A phenylalanine sat in the middle of the site on this target, the transcription termination factor NusA from Microcoleaceae, with other aromatic and aliphatic side chains spread along the helices around it. The binder was a 63-residue minibinder with two helices. Every structure and binding outcome here came from prediction, and nothing was measured.

Target sequence: MAKDIDVDEEQLHRFIEALAAFQQVTTEKLQSVETSWNQCDQTWKGASKNQLTTDFVRTKQAIESALAAGDDAQKWLERFNEIVREFERY

Starting binder: MKEELKKELKETAKETKKSADDVVKGPEELAKGSGTGDVEETVSKMAEKIKKKAAKAIAAAAE

Backbone model:
């Protein structure tokens, strides 16, 4: 007997759409602030730069970690969809 | 320039968190429904992981 994959498709679709938007928007915003940062990093120096650099690096790492978790979720959903299609064929 | 960059960093963290909050809306509705299967639980855990990591960006930017 095939496994019952009875999930609320509308809510799952909302998750997939929100996840794609999160990946796109967050990546674009992170690239924008990093570009601004790199331009400024070339023109200033001093202790205040060191403190702000620490804040930037920590924030970037946290955002990248969230993006990585999102990418893992997208890959899981791709495999899940393949499994569902395989069961429906049989 | 320094103040502007710090403001942009905080805004980026806020937008990241806001988008992550939208990500959890679907899974929260799945968990409230009659669905208690492995799929709903896995999706909810993935969404919460994203939300937690996005929230850390706000904390880091608030320094």
């Amino acid at each position: 007997m095939a496994k019952d994959i009875d999930v609320d498709e509308e809510q799952l679709h909302r998750f997939i759409e929100a996840l794609a938007a999160f990946q796109q928007v967050t990546t674009e915003k992170l690239q924008s602030v990093e570009t601004s940062w790199n331009q400024c990093d070339q023109t200033w120096k001093g202790a205040s730069k060191n403190q702000l650099t620490t804040d930037f690096v920590r924030t970037k790492q946290a955002i990248e970690s969230a993006l990585a978790a999102g990418d893992d979720a997208q890959k899981w959903l791709e495999r899940f969809n393949e499994i569902v299609r395989e069961f429906e064929r049989y | 320039m320094k103040e502007e960059l710090k403001k942009e960093l905080k805004e980026t963290a806020k937008e990241t968190k806001k988008s992550a909050d939208d990500v959890v809306k679907g899974p929260e509705e799945l968990a409230k429904g009659s669905g208690t299967g492995d799929v709903e639980e896995t999706v909810s855990k993935m969404a919460e992981k994203i939300k937690k990591k996005a929230a850390k960006a706000i904390a880091a930017a608030a320094e």

That central target residue was Phe22, and both binder helices met it. Each mutant was compared with the parent sequence, meaning the best design up to that point, and its substitutions were dropped unless it became the new parent.

Val23Asn, in the binder's first helix, sent predicted affinity sharply down. Valine had rested against target Phe15, Ala18 and Phe22, whereas asparagine kept only the last two. Binder Val43 also lost target Phe15, and binder Glu29 lost target Gln11. A polar amide was probably a poor match for this greasy patch.

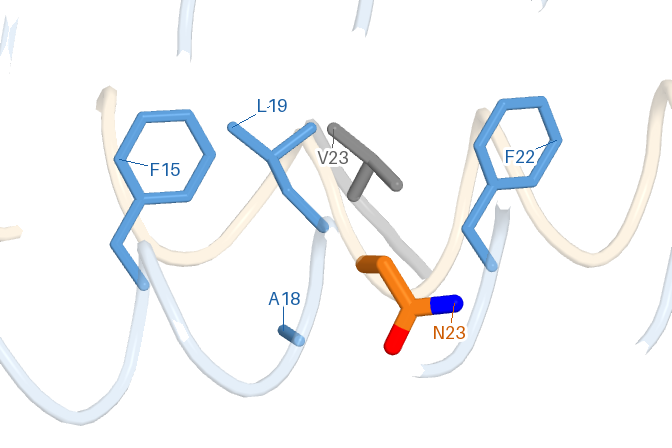
Val23Asn with target Phe15, Ala18, Leu19 and Phe22, showing the old side chain in gray, the new one in orange and target residues in blue. Dashes in these pictures mark polar contacts in a single prediction; some don't hold up in repeat predictions, and the text doesn't count them.

Introducing Val39Ala and Ala57Glu into the second helix greatly lowered predicted affinity. Val39 had contacted target Val7 and Phe80, and Ala57 target Ile63, but the mutant could not be placed reliably. Either removing nonpolar bulk or putting a charge against isoleucine could have been responsible.

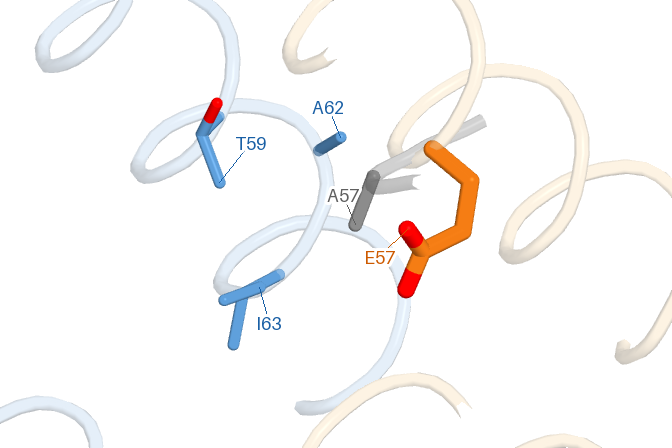
Ala57Glu, overlaid on the parent's pose, with target Thr59, Ala62 and Ile63.

The computed verdict on Ser19Leu was beneficial, and this mutant became the parent sequence. The first-helix serine had touched only target Phe22, while leucine reached Val25 too, plausibly covering nonpolar surface that a small hydroxyl side chain could not. Elsewhere, binder Met46 gained target Phe15, and binder Lys25 settled against target Arg14 despite their like charges.

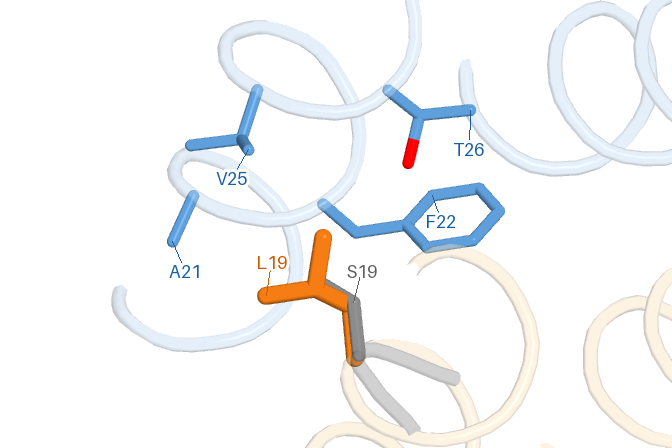
Ser19Leu with target Ala21, Phe22, Val25 and Thr26.

The mutant carrying Thr16Leu and Gly26Thr was expected to bind far less tightly than the parent. In the first helix, Thr16 had nestled against target Phe22 and Thr26, while Gly26 only grazed target Gln11 and Arg14. Both substitutions added bulk facing the target, but with no dependable bound model, crowding remained a guess.

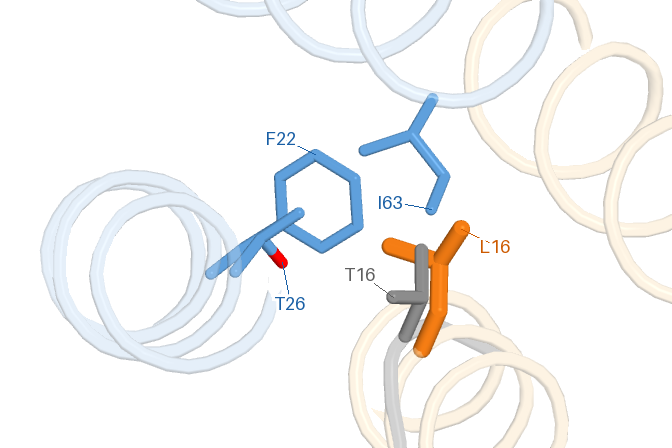
Thr16Leu with target Phe22, Thr26 and Ile63.

In the Lys53Phe mutant, the modelled interaction was greatly weakened. This second-helix lysine had hydrogen-bonded to target Ser65 and lain along Ala66 and Ala69, whereas phenylalanine found no consistent partner. The spot seemed to suit a flexible chain with a polar tip better than a rigid ring.

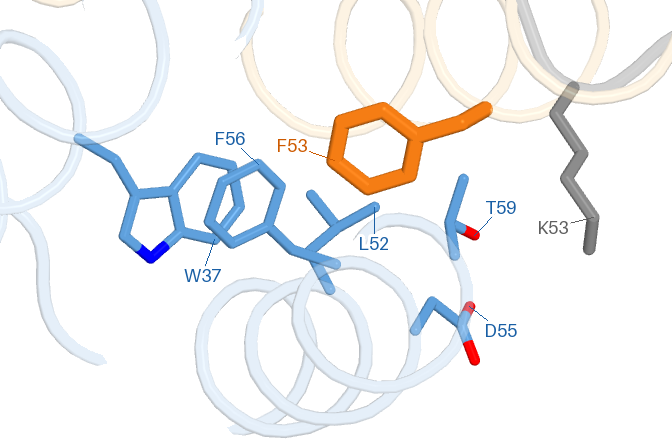
Lys53Phe, with the parent overlaid on the new pose, beside target Trp37, Leu52, Asp55, Phe56 and Thr59.

Ala54Ile sent predicted affinity steeply down. The alanine, on the second helix, had only brushed target Ala66, and the mutant had no trustworthy placement. That light contact may have marked a tight gap between helices, with no room for a branched side chain.

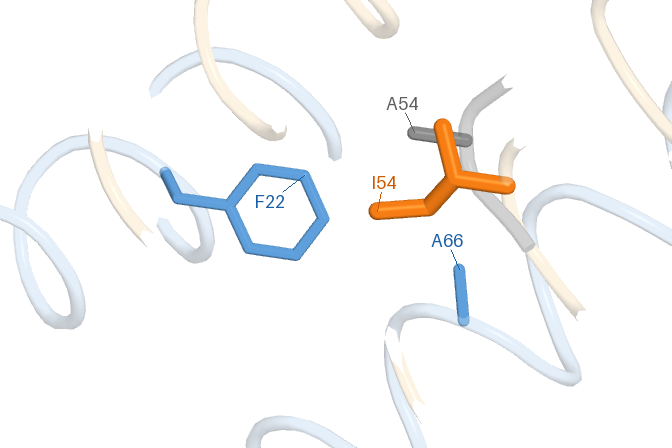
Ala54Ile with target Phe22 and Ala66.

Putting Glu40Lys and Ile50Ala into the second helix cut predicted affinity severely. Glu40 had hardly reached target Val7, while Ile50 had sat against target Phe22, Ala69 and Gly70. No convincing complex emerged. Losing the central isoleucine looked the likelier cause, although the charge reversal was never tested separately.

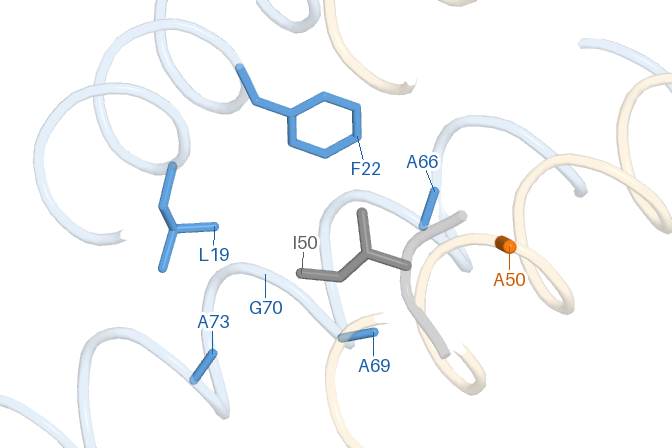
Ile50Ala, overlaid on the parent's pose, with target Leu19, Phe22, Ala69 and Gly70.

Val23Leu was judged detrimental to predicted binding. Leucine kept target Phe15 and Ala18 but traded Phe22 for the target's Leu19. Binder Ala47 gained target Phe15, while binder Ala20 and Lys25 lost target Phe22 and Arg14, respectively. The penalty was milder than with asparagine, suggesting that both hydrophobicity and valine's compact shape mattered.

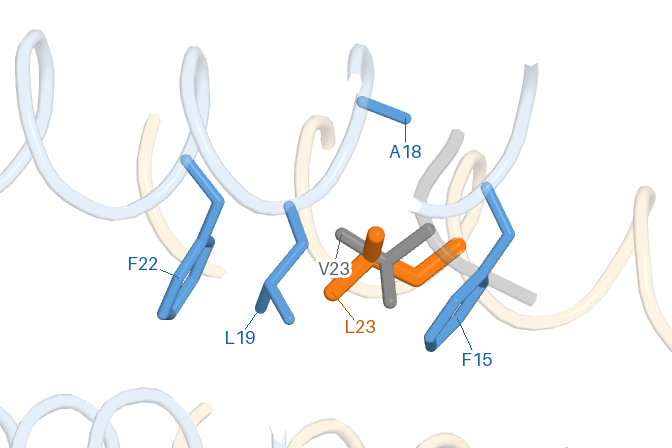
Val23Leu with target Phe15, Ala18, Leu19 and Phe22.

The Thr16Pro mutant was predicted to bind much more weakly than the parent. Threonine's contacts with target Phe22 and Thr26 gave way to an uncertain binding arrangement. Proline lacks the backbone hydrogen that a helix needs for its hydrogen bonds, so it probably distorted the middle of the first helix.

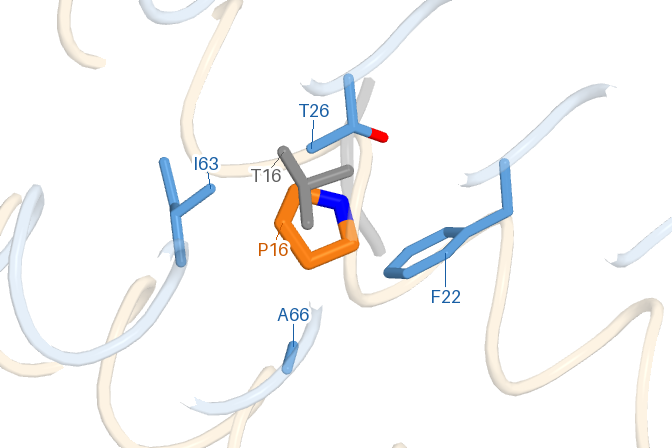
Thr16Pro, overlaid on the parent's pose, with target Phe22, Thr26, Ile63 and Ala66.

With Asp38Glu, the computed interaction was preserved, and the parent stayed as it was. Neither acid made a lasting target contact from this position early in the second helix. Binder Met46 lost target Phe15 at no evident cost.

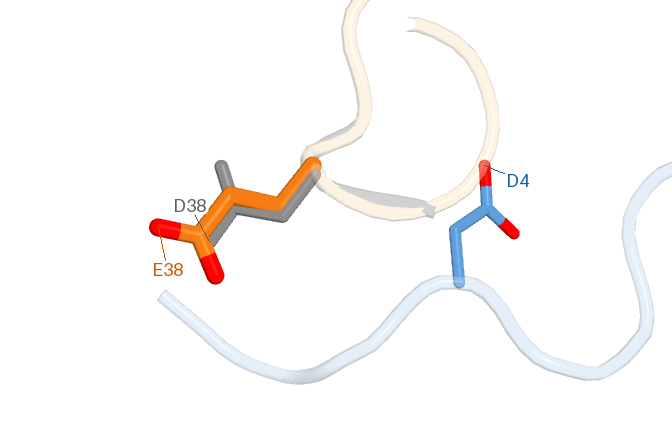
Asp38Glu with target Asp4.

Met1Asn together with Lys2Met moved predicted affinity up, and both joined Ser19Leu in the parent sequence. At the binder's N-terminus, Asn1 only skimmed target Cys40, where Met1 had packed. Lys2 had touched target Trp44 and hydrogen-bonded to Ser48, while Met2 lay against both and Leu52 as well. Binder Met46 again lost target Phe15. Methionine plausibly suited this largely nonpolar corner, but neither substitution was tested alone.

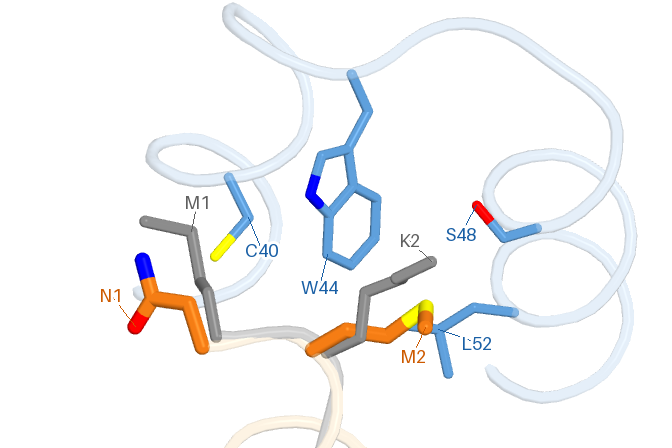
Lys2Met and Met1Asn with target Cys40, Trp44, Ser48 and Leu52.

Introducing Thr16Leu alone lowered predicted affinity. In this parent, threonine reached target Phe22, Thr26 and Ile63, and leucine lost Ile63. Binder Leu9 also lost target Val33 and Asp55, and binder Ala20 lost target Phe22. Gains, including a salt bridge from binder Glu15 to target Lys29, did not compensate. The larger side chain may have nudged the first helix out of its seat.

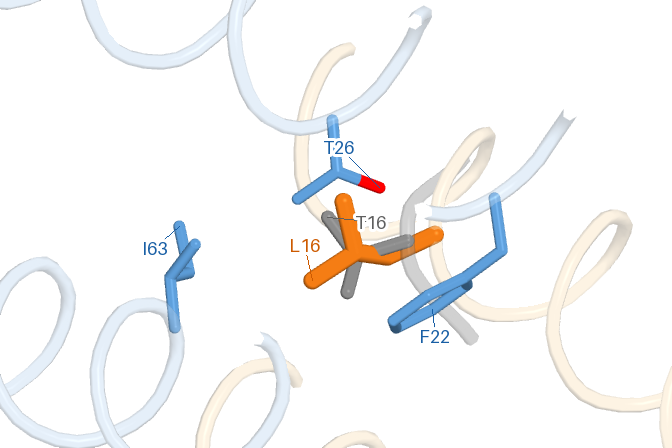
Thr16Leu beside target Phe22, Thr26 and Ile63.

The computed verdict on Gly26Thr with Gly33Ser was detrimental. Binder Thr26 pressed on target Arg14 and Phe15, where glycine had made only glancing contacts, and binder Ser33 added a hydrogen bond to target Asp8. However, binder Lys25, Glu29 and Val43 lost target Arg14, Gln11 and Trp76, respectively, and binder Glu63 approached the like-charged target Asp55. The new contacts apparently came at the expense of existing ones.

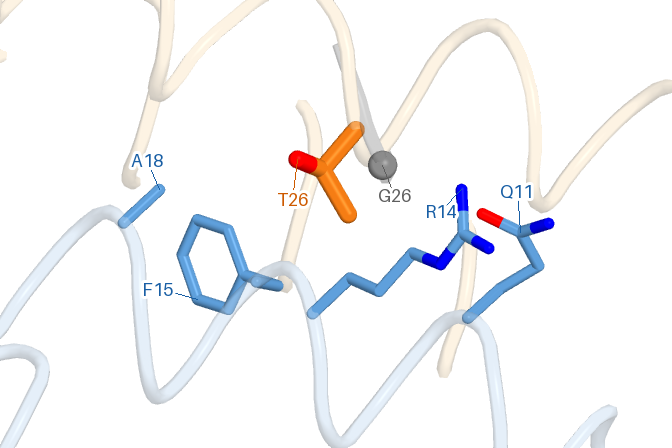
Gly26Thr with target Gln11, Arg14, Phe15 and Ala18.

The mutant combining Thr16Leu and Asp22Thr was expected to bind far less tightly than the parent. Leu16 again missed target Ile63, binder Leu9 lost target Val33 and Asp55, and binder Glu8 lost its hydrogen bond to the Val33 backbone. Binder position 22 scarcely met target Ala18 before or after, so its contacts did not explain the steeper drop than with Thr16Leu alone.

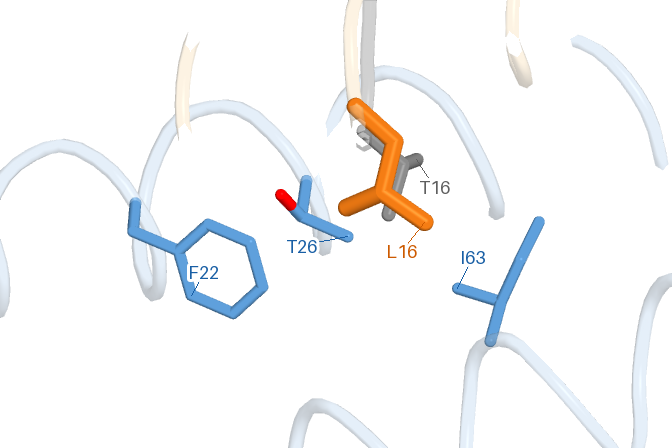
Thr16Leu among target Phe22, Thr26 and Ile63.

In the mutant with Leu5Phe and Ile50Met, the modelled interaction was weakened. Early in the first helix, Phe5 kept leucine's contacts with target Ser36, Trp37, Trp44 and Leu52, lost Cys40, and added Val33 and Phe56. Met50 kept isoleucine's partners and added target Leu19, while binder Val39 lost target Val7. Touching more residues evidently did not guarantee a better fit.

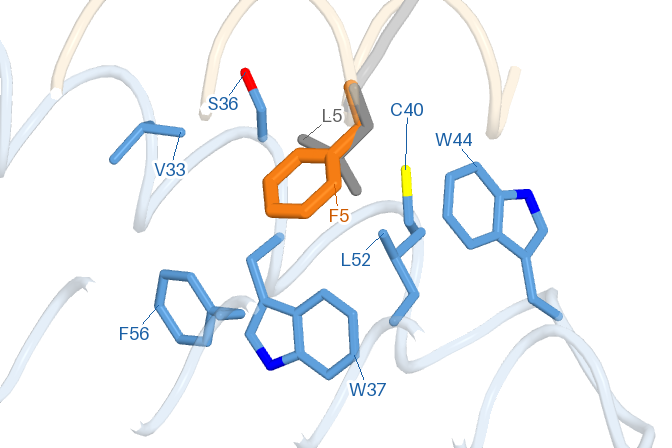
Leu5Phe with target Val33, Trp37, Cys40, Trp44, Leu52 and Phe56.

Gly33Ser alone left predicted affinity flat and was not kept. At the end of the first helix, serine hydrogen-bonded to target Asp8, where glycine had no regular partner. Competition from water may have made that bond worth little. This pointed to Gly26Thr as the likely liability in the earlier pairing with Gly33Ser.

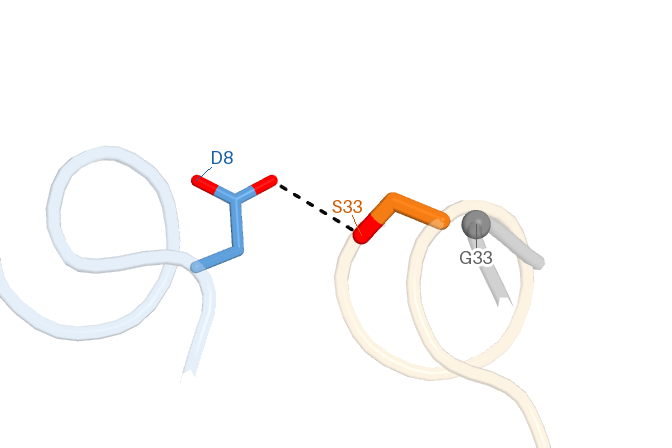
Gly33Ser with target Asp8.

Introducing Leu5Phe by itself maintained predicted affinity, so the parent kept leucine. The ring again exchanged target Cys40 for Val33 and Phe56, suggesting an accommodating pocket. That implicated Ile50Met in the earlier double mutant, perhaps because flexible methionine cost more to hold in place than isoleucine.

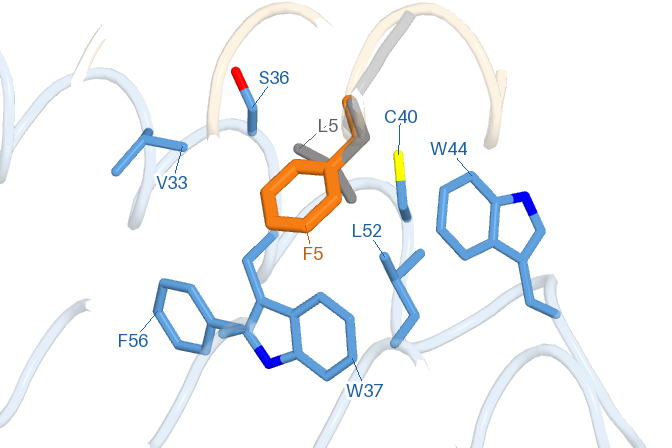
Leu5Phe beside target Val33, Ser36, Trp37, Cys40, Trp44, Leu52 and Phe56.

Gly33Ser with Ser34Thr was judged inconsequential for predicted binding, and neither was carried forward. Neither original residue had held a steady contact. Ser33 now just brushed target Asp8, while Thr34, in the binder's connecting loop, leaned on it. This polar edge seemed to offer little reward.

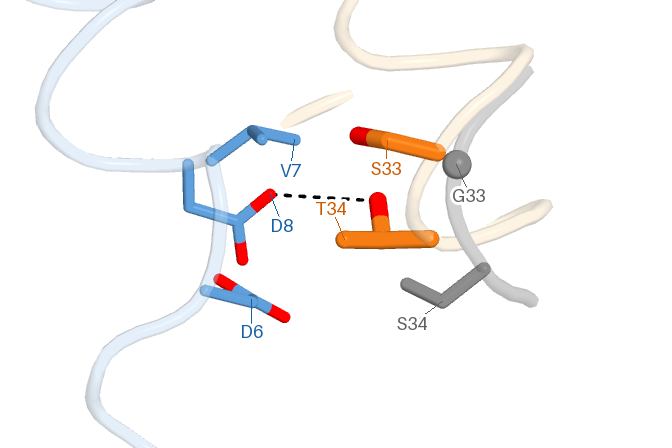
Ser34Thr and Gly33Ser with target Asp6, Val7 and Asp8.

The best design overall carried Met1Asn, Lys2Met and Ser19Leu. It was predicted to bind far better than the starting binder, with a confidently modelled interface.

Final binder: NMEELKKELKETAKETKKLADDVVKGPEELAKGSGTGDVEETVSKMAEKIKKKAAKAIAAAAE

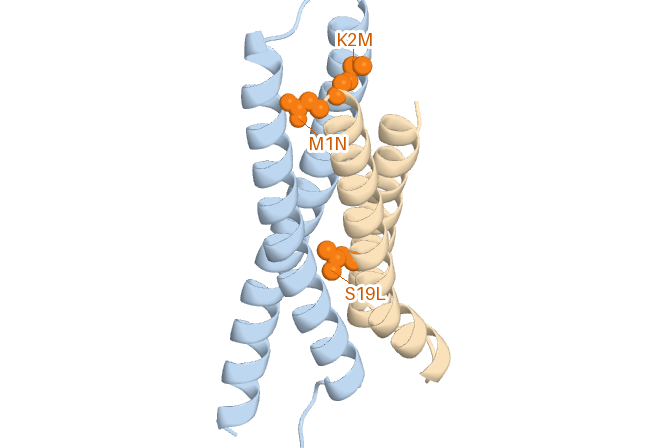
The whole final complex, with the target pale blue, the binder pale orange and side chains that differ from the start as orange spheres.

The predictions favored a closely fitted nonpolar surface around target Phe22 and Phe15. On the binder, that meant leucine at 19 reaching target Val25, compact valine at 23 and probably isoleucine at 50. Near target Trp44 and Leu52, they favored methionine at 2, tested only alongside Asn1, and accepted leucine or phenylalanine at 5. Binder Lys53 supplied both packing and a hydrogen bond to target Ser65, while Val39 and Ala57 made nonpolar contacts toward opposite ends of the second helix.

They also favored keeping small residues where the chains seemed to run close: threonine at binder position 16, alanine at 54 and probably glycine at 26. The changes to avoid were extra bulk at those spots, proline within the first helix, asparagine or a longer side chain at 23, and phenylalanine at 53. Extra contacts with target Asp8 brought no predicted gain.